The target was a DUF4304 domain-containing protein from Micromonospora.

Target sequence: MGDVRATYRAMLRDDIAPALRALGFSSRYSLPDPESWALLGFQSSRFNTSESLTFTVNLCAVSRLVWESRRREQGHLPEKPSPRTFYGHFVWSCRLGHVMPVDKDVWWNLDEDAEAKGVASEVVAAISAYGLPSLRERL

Starting antibody Fv, with VH and VL each numbered sequentially: VH: QVQLQESGPGLVKPSETLSLTCTVSGFSVSESSWHWVRQAPGKGLEWLGVITLLGKPYYNTPFTSRLTISVDTSKNQFSLKLSSVTAADTAVYYCARYKHWAFKHWGQGTLVTVSS VL: EIVLTQSPDFQSVTPKEKVTITCRASQSEVYDVHWYQQKPDQSPKLLIKHISVLESGIPSRFSGSGSGTDFTLTINSLEAEDAATYYCQQTIVYPLTFGQGTKLEIK

Modelled complex:
Amino acid sequence: MGDVRATYRAMLRDDIAPALRALGFSSRYSLPDPESWALLGFQSSRFNTSESLTFTVNLCAVSRLVWESRRREQGHLPEKPSPRTFYGHFVWSCRLGHVMPVDKDVWWNLDEDAEAKGVASEVVAAISAYGLPSLRERL
Amino acid sequence: QVQLQESGPGLVKPSETLSLTCTVSGFSVSESSWHWVRQAPGKGLEWLGVITLLGKPYYNTPFTSRLTISVDTSKNQFSLKLSSVTAADTAVYYCARYKHWAFKHWGQGTLVTVSS
Amino acid sequence: EIVLTQSPDFQSVTPKEKVTITCRASQSEVYDVHWYQQKPDQSPKLLIKHISVLESGIPSRFSGSGSGTDFTLTINSLEAEDAATYYCQQTIVYPLTFGQGTKLEIK
């Protein structure tokens, strides 16, 4: 019972984040590498309600040297890239569904609190099987 | 130390299939992406394609209908098949490993001649 | 597809002179190139990655620079052993592409 947006935040904190740390991601879902930024991020739909929420996973990677060069030209760019932002072709970016066998956007859905652990398990499995190798390939 | 070695027939007849294998030593073929690059005599380097960590291939546009890249994990090898070859496919073929945005490891290259 | 155009195609050079090779990308979103050296009958060898970072074991007479679409490989005091063909490469966007090559020969 309650607001599924709160369920979503709790799922990310309690079920997904620990599992991703076990896979080697650091805080804010960055895959550590001395030469590159490699990140994933979660994106919820702007059409979500307290009763229904969908979300997806974004991936990005770029050389740290290339990113810093761009930041000198565009002073508004953050210290590291955001997986939710399209910066152009100098940053590799992809939704998780497009590196999965289905090769299309994949969104997960939460309508009830009881779904959270099952959904988290599916998401972590997809990240482990497809997301992580895709990020590592860019490294 | 990672080492790559190309092998296969040095002579292929026109219209037949060119088939090459790259043997990987010192590293697991399942833990990287693997590329093929060729160089026609007196010409520059041409990227042919890649097989990714996930086993998904991507091919350069002119080769999408003729090129197959695959992995054999049991032999620690990856391979190239190029069908319907012509004299224009005569080249030195290299296998290469992508790491940190560049190709640091290359095989020695193998010359394949397409001739009757 | 991103085309990398090198200049010159060929250069005959005197030892100890400074040599400059350029690489120009066809599109402004390419901000990273790598440089390779290839001697006759050998595989290419990575010299410089990410515009300016020398690979281990590469002599300090080699340097790289550039931004935007224009990149440069410089050899500050040419040695006889530097006679080779040089290629720039981009690896950001499929298909991966190389420049057409610049051949350096010793006078």

All structures and binding effects described here were computed, and none was measured.

VH K56R was predicted to be neutral, so the starting design remained the incumbent. In CDR-H2, Lys56 had only grazed the target's His98, Met100 and Asp103. Arginine, with its broader set of donors, hydrogen-bonded to the backbone of His98 and Met100, but the added bonds brought no clear advantage.

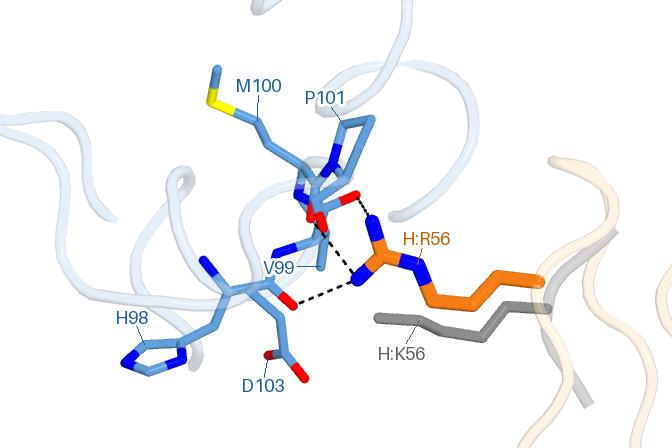
VH K56R near target His98, Met100 and Asp103, with the old side chain in gray, the new one in orange and target residues in blue. Dashes in these pictures mark polar contacts in a single prediction; the text follows the consensus of the predictions, so the two can differ.

VH W101Y + VL I92L scored below the incumbent and was dropped. VH Trp101 in CDR-H3 had rested against target Ser36, Ala61, Val62 and Arg138, hydrogen-bonding to Ser36 and the Arg138 backbone. VL Ile92 had touched target His89 and Phe90. The mutant could not be placed reliably. Tyrosine may cover too little of the tryptophan's site, though the altered branching at VL 92 could also have mattered.

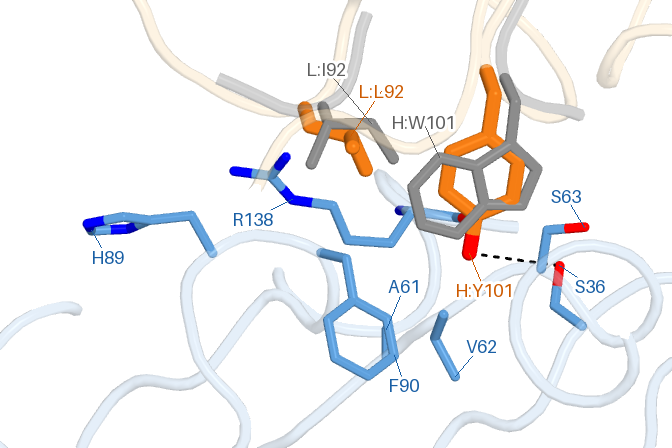
VH W101Y + VL I92L with target Ser36, Ala61, Val62, His89, Phe90 and Arg138.

With VH W101T + VL K49N, predicted binding was weaker, and the incumbent stayed. Threonine is far smaller than tryptophan, and neutral asparagine cannot reproduce the salt bridge between VL framework Lys49 and target Glu35. Either loss is a plausible cause, but the mutant's binding geometry was uncertain.

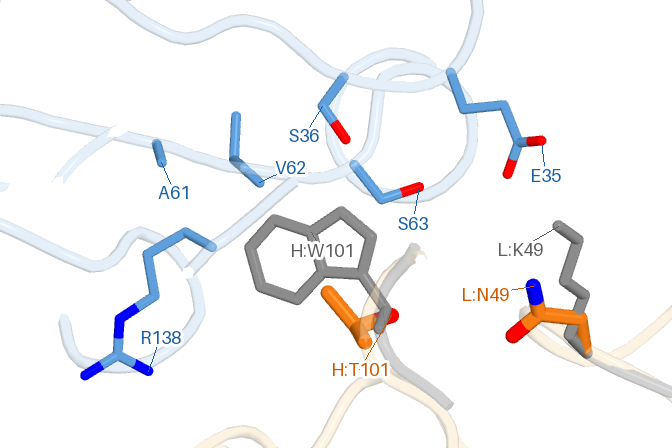
VH W101T + VL K49N overlaid on the incumbent's pose, near target Glu35, Ser36, Val62 and Arg138.

VH L53Y + L54K was predicted to be strongly deleterious and was rejected. These CDR-H2 leucines had lain along a helical stretch of the target, Leu53 against Pro133 and Glu137, and Leu54 against Tyr130 and Pro133. No dependable model of the mutant complex emerged. A bulky ring may have crowded the helix, or a charged lysine may have suited the nonpolar patch poorly.

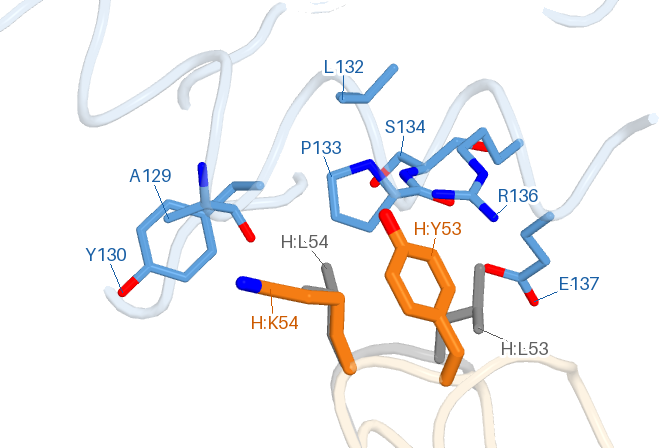
VH L53Y + L54K superimposed on the incumbent's pose, beside target Tyr130, Pro133 and Glu137.

VH Y98R + VL E29D scored far above the starting design and became the incumbent. In CDR-L1, Glu29 had simply leaned on target His89, whereas the shorter aspartate also hydrogen-bonded to it. VH Arg98 gave up the tyrosine's packing against target Glu137 and Arg138 and put a positive charge near Arg138. Elsewhere, VH His100 gained a hydrogen bond to target Asp33. The aspartate looked the more favorable change chemically, but the pair did not separate their effects.

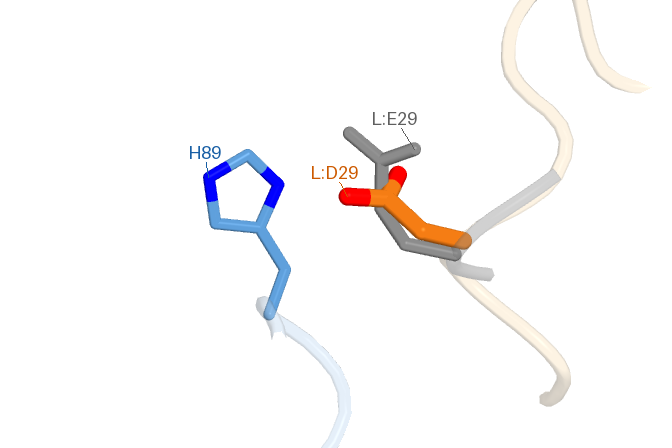
The VL E29D substitution beside target His89.

VH L54I made predicted binding stronger and was carried forward. Isoleucine kept the leucine's contacts with target Tyr130 and Pro133 and also reached Val99. Since the side chains are isomers, branching closer to the backbone probably fitted this hydrophobic patch better. In addition, VH Lys56 bonded to the backbone of target His98, and VL Ile2 and Gln27 engaged target His89, while VH His100 lost its bond to target Asp33.

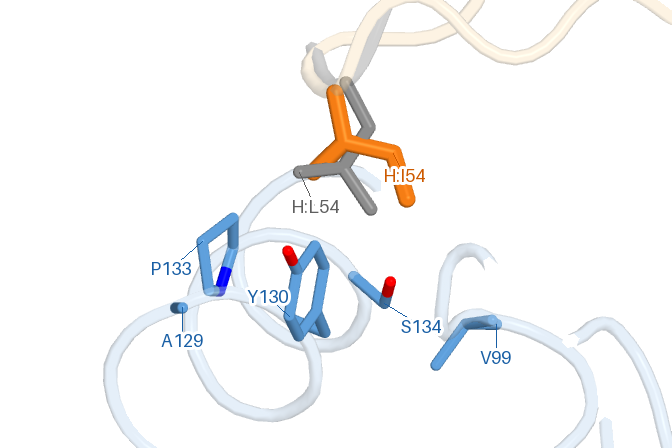
VH L54I among target Val99, Tyr130 and Pro133.

VH L53K + VL Y94K scored far below the new incumbent and was discarded. VH Leu53 had sat against target Glu137, and VL Tyr94 had just brushed target Arg138. One lysine might have paired with the glutamate, but no reliable pose supported that idea. Lost leucine packing, or repulsion between VL Lys94 and target Arg138, could explain the result.

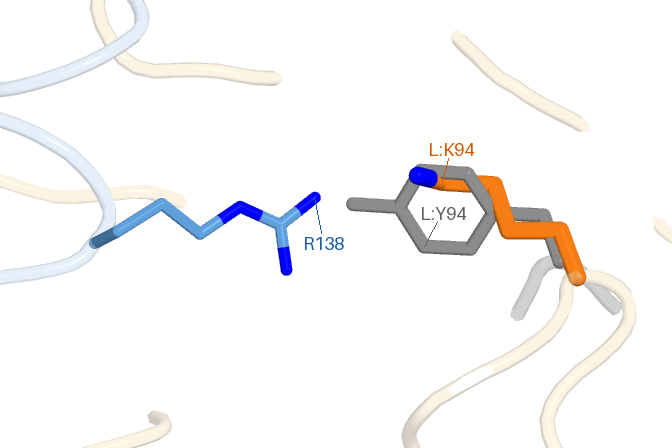
The VL Y94K substitution laid onto the incumbent's pose, near target Arg138.

For VL D29L, predicted binding was much weaker, so the aspartate stayed. VL Asp29 had nestled against the target loop at Gly88 and His89, bonding to His89 through both side chain and backbone. The mutant's placement was unresolved, but a leucine side chain cannot form hydrogen bonds. This single substitution suggested that the loop favors a polar partner.

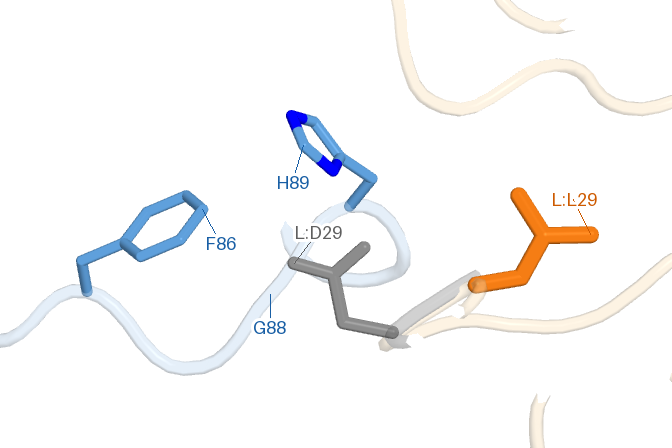
VL D29L overlaid on the incumbent's pose, with target Phe86, Gly88 and His89.

The mutant VL D29F + Y31D was predicted to be strongly deleterious and was set aside. VL Phe29 still touched target Gly88 and His89 and made a backbone hydrogen bond with Phe90, but the bonds to His89 disappeared, as did that residue's contacts with VL Ile2 and Gln27. VL Tyr31 had bonded to target Arg70 and covered both Arg70 and Phe90. Its replacement formed a salt bridge with Arg70, yet left Phe90 and sat close to target Glu73. Repulsion from that glutamate may have offset the new bridge.

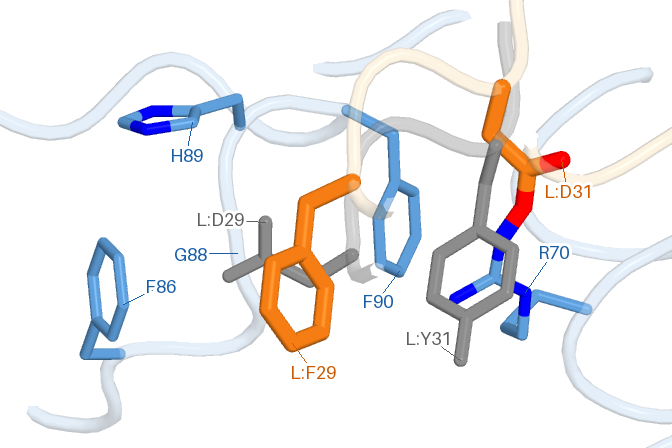
VL D29F + Y31D with target Arg70, Gly88, His89 and Phe90.

VH S33F + L53Y scored far below the incumbent and was not kept. Both original residues had contacted target Glu137, with VH Ser33 in CDR-H1 supplying a hydrogen bond. Phenylalanine removed that hydroxyl, and two aromatic rings may have been too much for the space around the glutamate. Without a trustworthy mutant structure, crowding remained an inference.

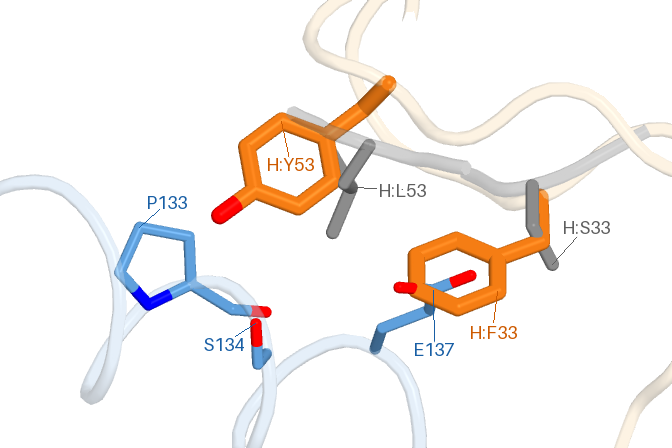
VH S33F + L53Y placed on the incumbent's pose, next to target Pro133, Ser134 and Glu137.

VH W101H + VL H50Q gave much weaker predicted binding, leaving the incumbent in place. VH Trp101 had spanned target Ser36, the strand from Ala61 to Ser63, and Arg138. VL His50 in CDR-L2 had bonded to target Ser63 and touched Val66. The mutant had no well-defined binding mode. Shrinking one ring and removing the other probably left this shared surface poorly covered.

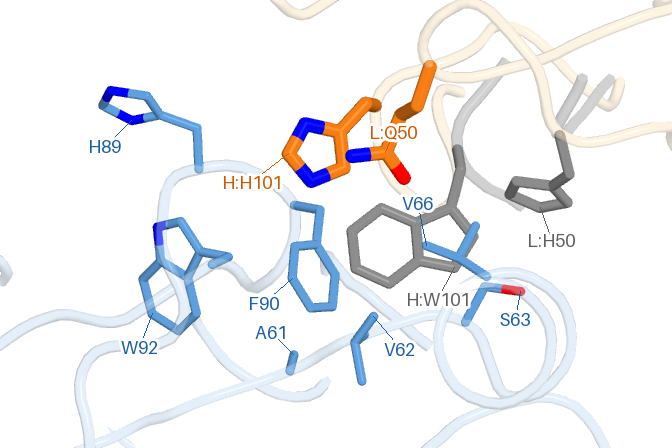
VH W101H + VL H50Q with target Ala61, Val62, Ser63 and Val66.

VH K99I + VL D29S was predicted to be highly deleterious and was rejected. VH Lys99 had made only glancing contact with target Leu139, while VL Asp29 had held the target's Gly88 and His89. Each substitution removed a charge, although serine can still form hydrogen bonds. With the mutant's pose in doubt, the contacts did not reveal which change was responsible.

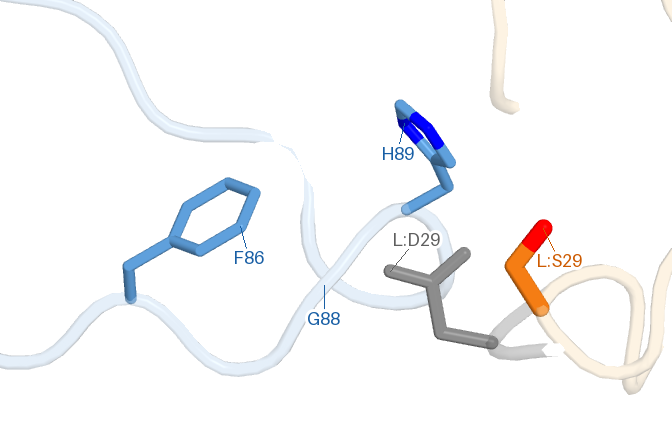
The VL D29S substitution near target Phe86, Gly88 and His89.

VH W34M + R98Y was predicted to be beneficial and became the incumbent. The restored VH Tyr98 again lay against target Glu137 and Arg138, removing the close approach of like charges. CDR-H3 also gained hydrogen bonds to the target backbone, from VH Lys99 to Leu139 and from VH His100 and Trp101 to Arg138, although some VL contacts with target His89 and Trp92 lapsed. Neither residue at VH 34 touched the target consistently. Relief of repulsion was a reasonable explanation, but an indirect effect of the methionine could not be excluded.

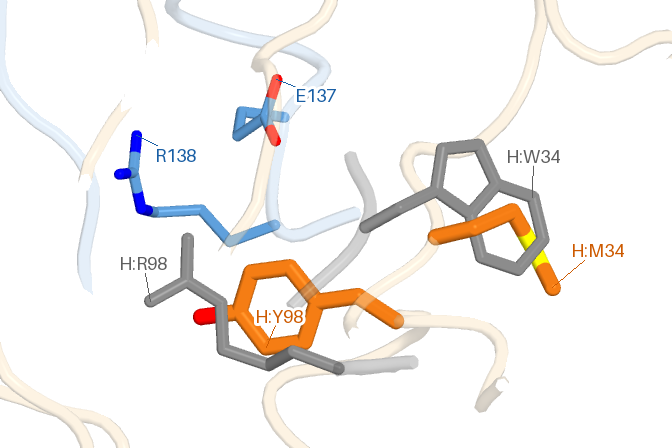
VH W34M + R98Y with target Glu137 and Arg138.

VL I92V + Y94D scored far below that incumbent and was dropped. In CDR-L3, Val92 preserved the isoleucine's contacts with target His89 and Phe90, while Asp94 lost only the tyrosine's faint touch on target Arg138. These local changes hardly explained so large an effect. CDR-H3 contacts also rearranged: despite some gains, VH Tyr98 left target Glu137 and VH Lys99 lost its bond to target Leu139, so the cost may have been indirect.

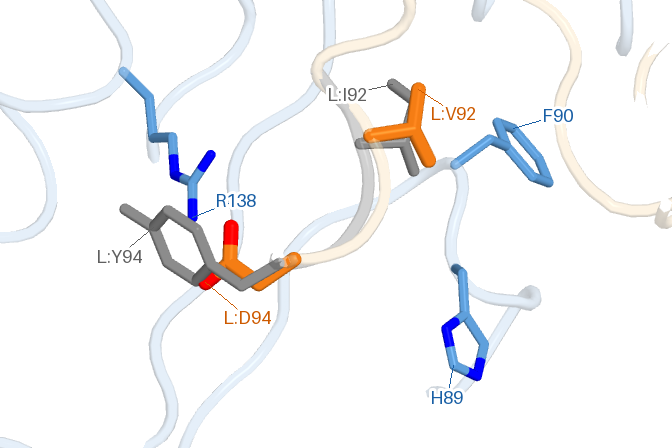
VL I92V + Y94D beside target His89, Phe90 and Arg138.

VL D29S + Y31L left predicted binding about the same, and the incumbent was retained. VL Ser29 kept the aspartate's packing on target His89 and a hydrogen bond to its backbone. VL Leu31 lost the tyrosine's hold on target Arg70 and only skimmed His89 and Phe90. New packing elsewhere, including VH Trp101 against target Trp92, may have compensated, although VH Tyr98 and Lys99 lost contacts. Serine was thus tolerable in this setting, which cast suspicion on VH K99I in the earlier pairing without isolating it.

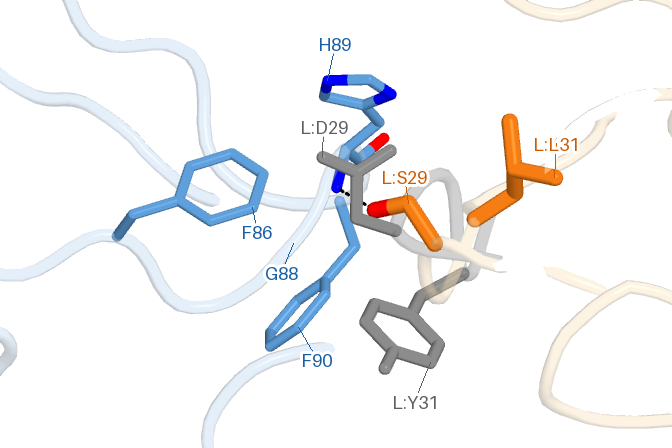
VL D29S + Y31L near target Gly88, His89 and Phe90, with the incumbent laid onto the mutant's pose.

The best design overall was the incumbent established by VH W34M + R98Y. It differed from the start by VH W34M + VH L54I + VL E29D, had much stronger predicted binding, and was modelled with a confident interface.

Its sequence: VH: QVQLQESGPGLVKPSETLSLTCTVSGFSVSESSMHWVRQAPGKGLEWLGVITLIGKPYYNTPFTSRLTISVDTSKNQFSLKLSSVTAADTAVYYCARYKHWAFKHWGQGTLVTVSS VL: EIVLTQSPDFQSVTPKEKVTITCRASQSDVYDVHWYQQKPDQSPKLLIKHISVLESGIPSRFSGSGSGTDFTLTINSLEAEDAATYYCQQTIVYPLTFGQGTKLEIK

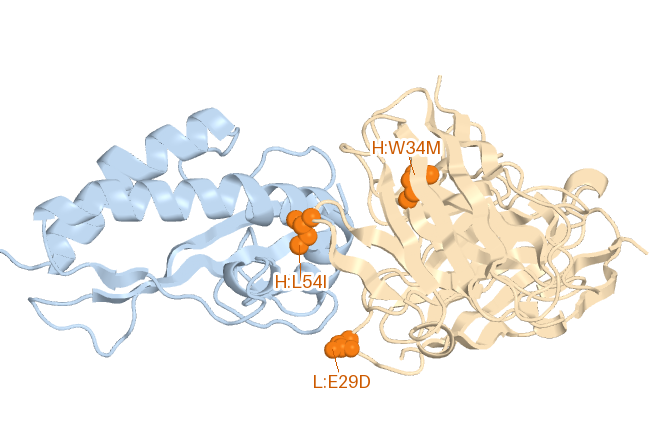
The whole final complex, with the target in pale blue, the binder in pale orange and side chains that differ from the start as orange spheres.

On the VH side, the predictions favored a large aromatic tryptophan at 101, covering target Ser36, Ala61 to Ser63, and Arg138. Every mutant that replaced it scored lower, though each carried a second substitution. Along the target's helical surface they favored compact side chains: isoleucine at VH 54 against Val99, Tyr130 and Pro133, with leucine at VH 53 and a small hydrogen-bonding serine at VH 33 beside Glu137. The best model held the target's C-terminal residues through packing by VH Tyr98 and hydrogen bonds from VH 99 to 101 to the target backbone, with methionine at VH 34 making no steady contact.

On the VL side, they favored a short polar residue at 29 facing target His89, with aspartate in the best design and serine tolerated in one pairing. That design also kept VL Lys49 opposite target Glu35, VL His50 on target Ser63, and VL Ile92 on target His89 and Phe90, while VL Tyr31 appeared more negotiable. The clearest thing to avoid was leucine at VL 29. Paired substitutions also argued, less directly, against aromatic bulk at VH 33 and 53, lysine at VH 53 or 54, isoleucine at VH 99, phenylalanine at VL 29, an acid at VL 31, and either charge at VL 94.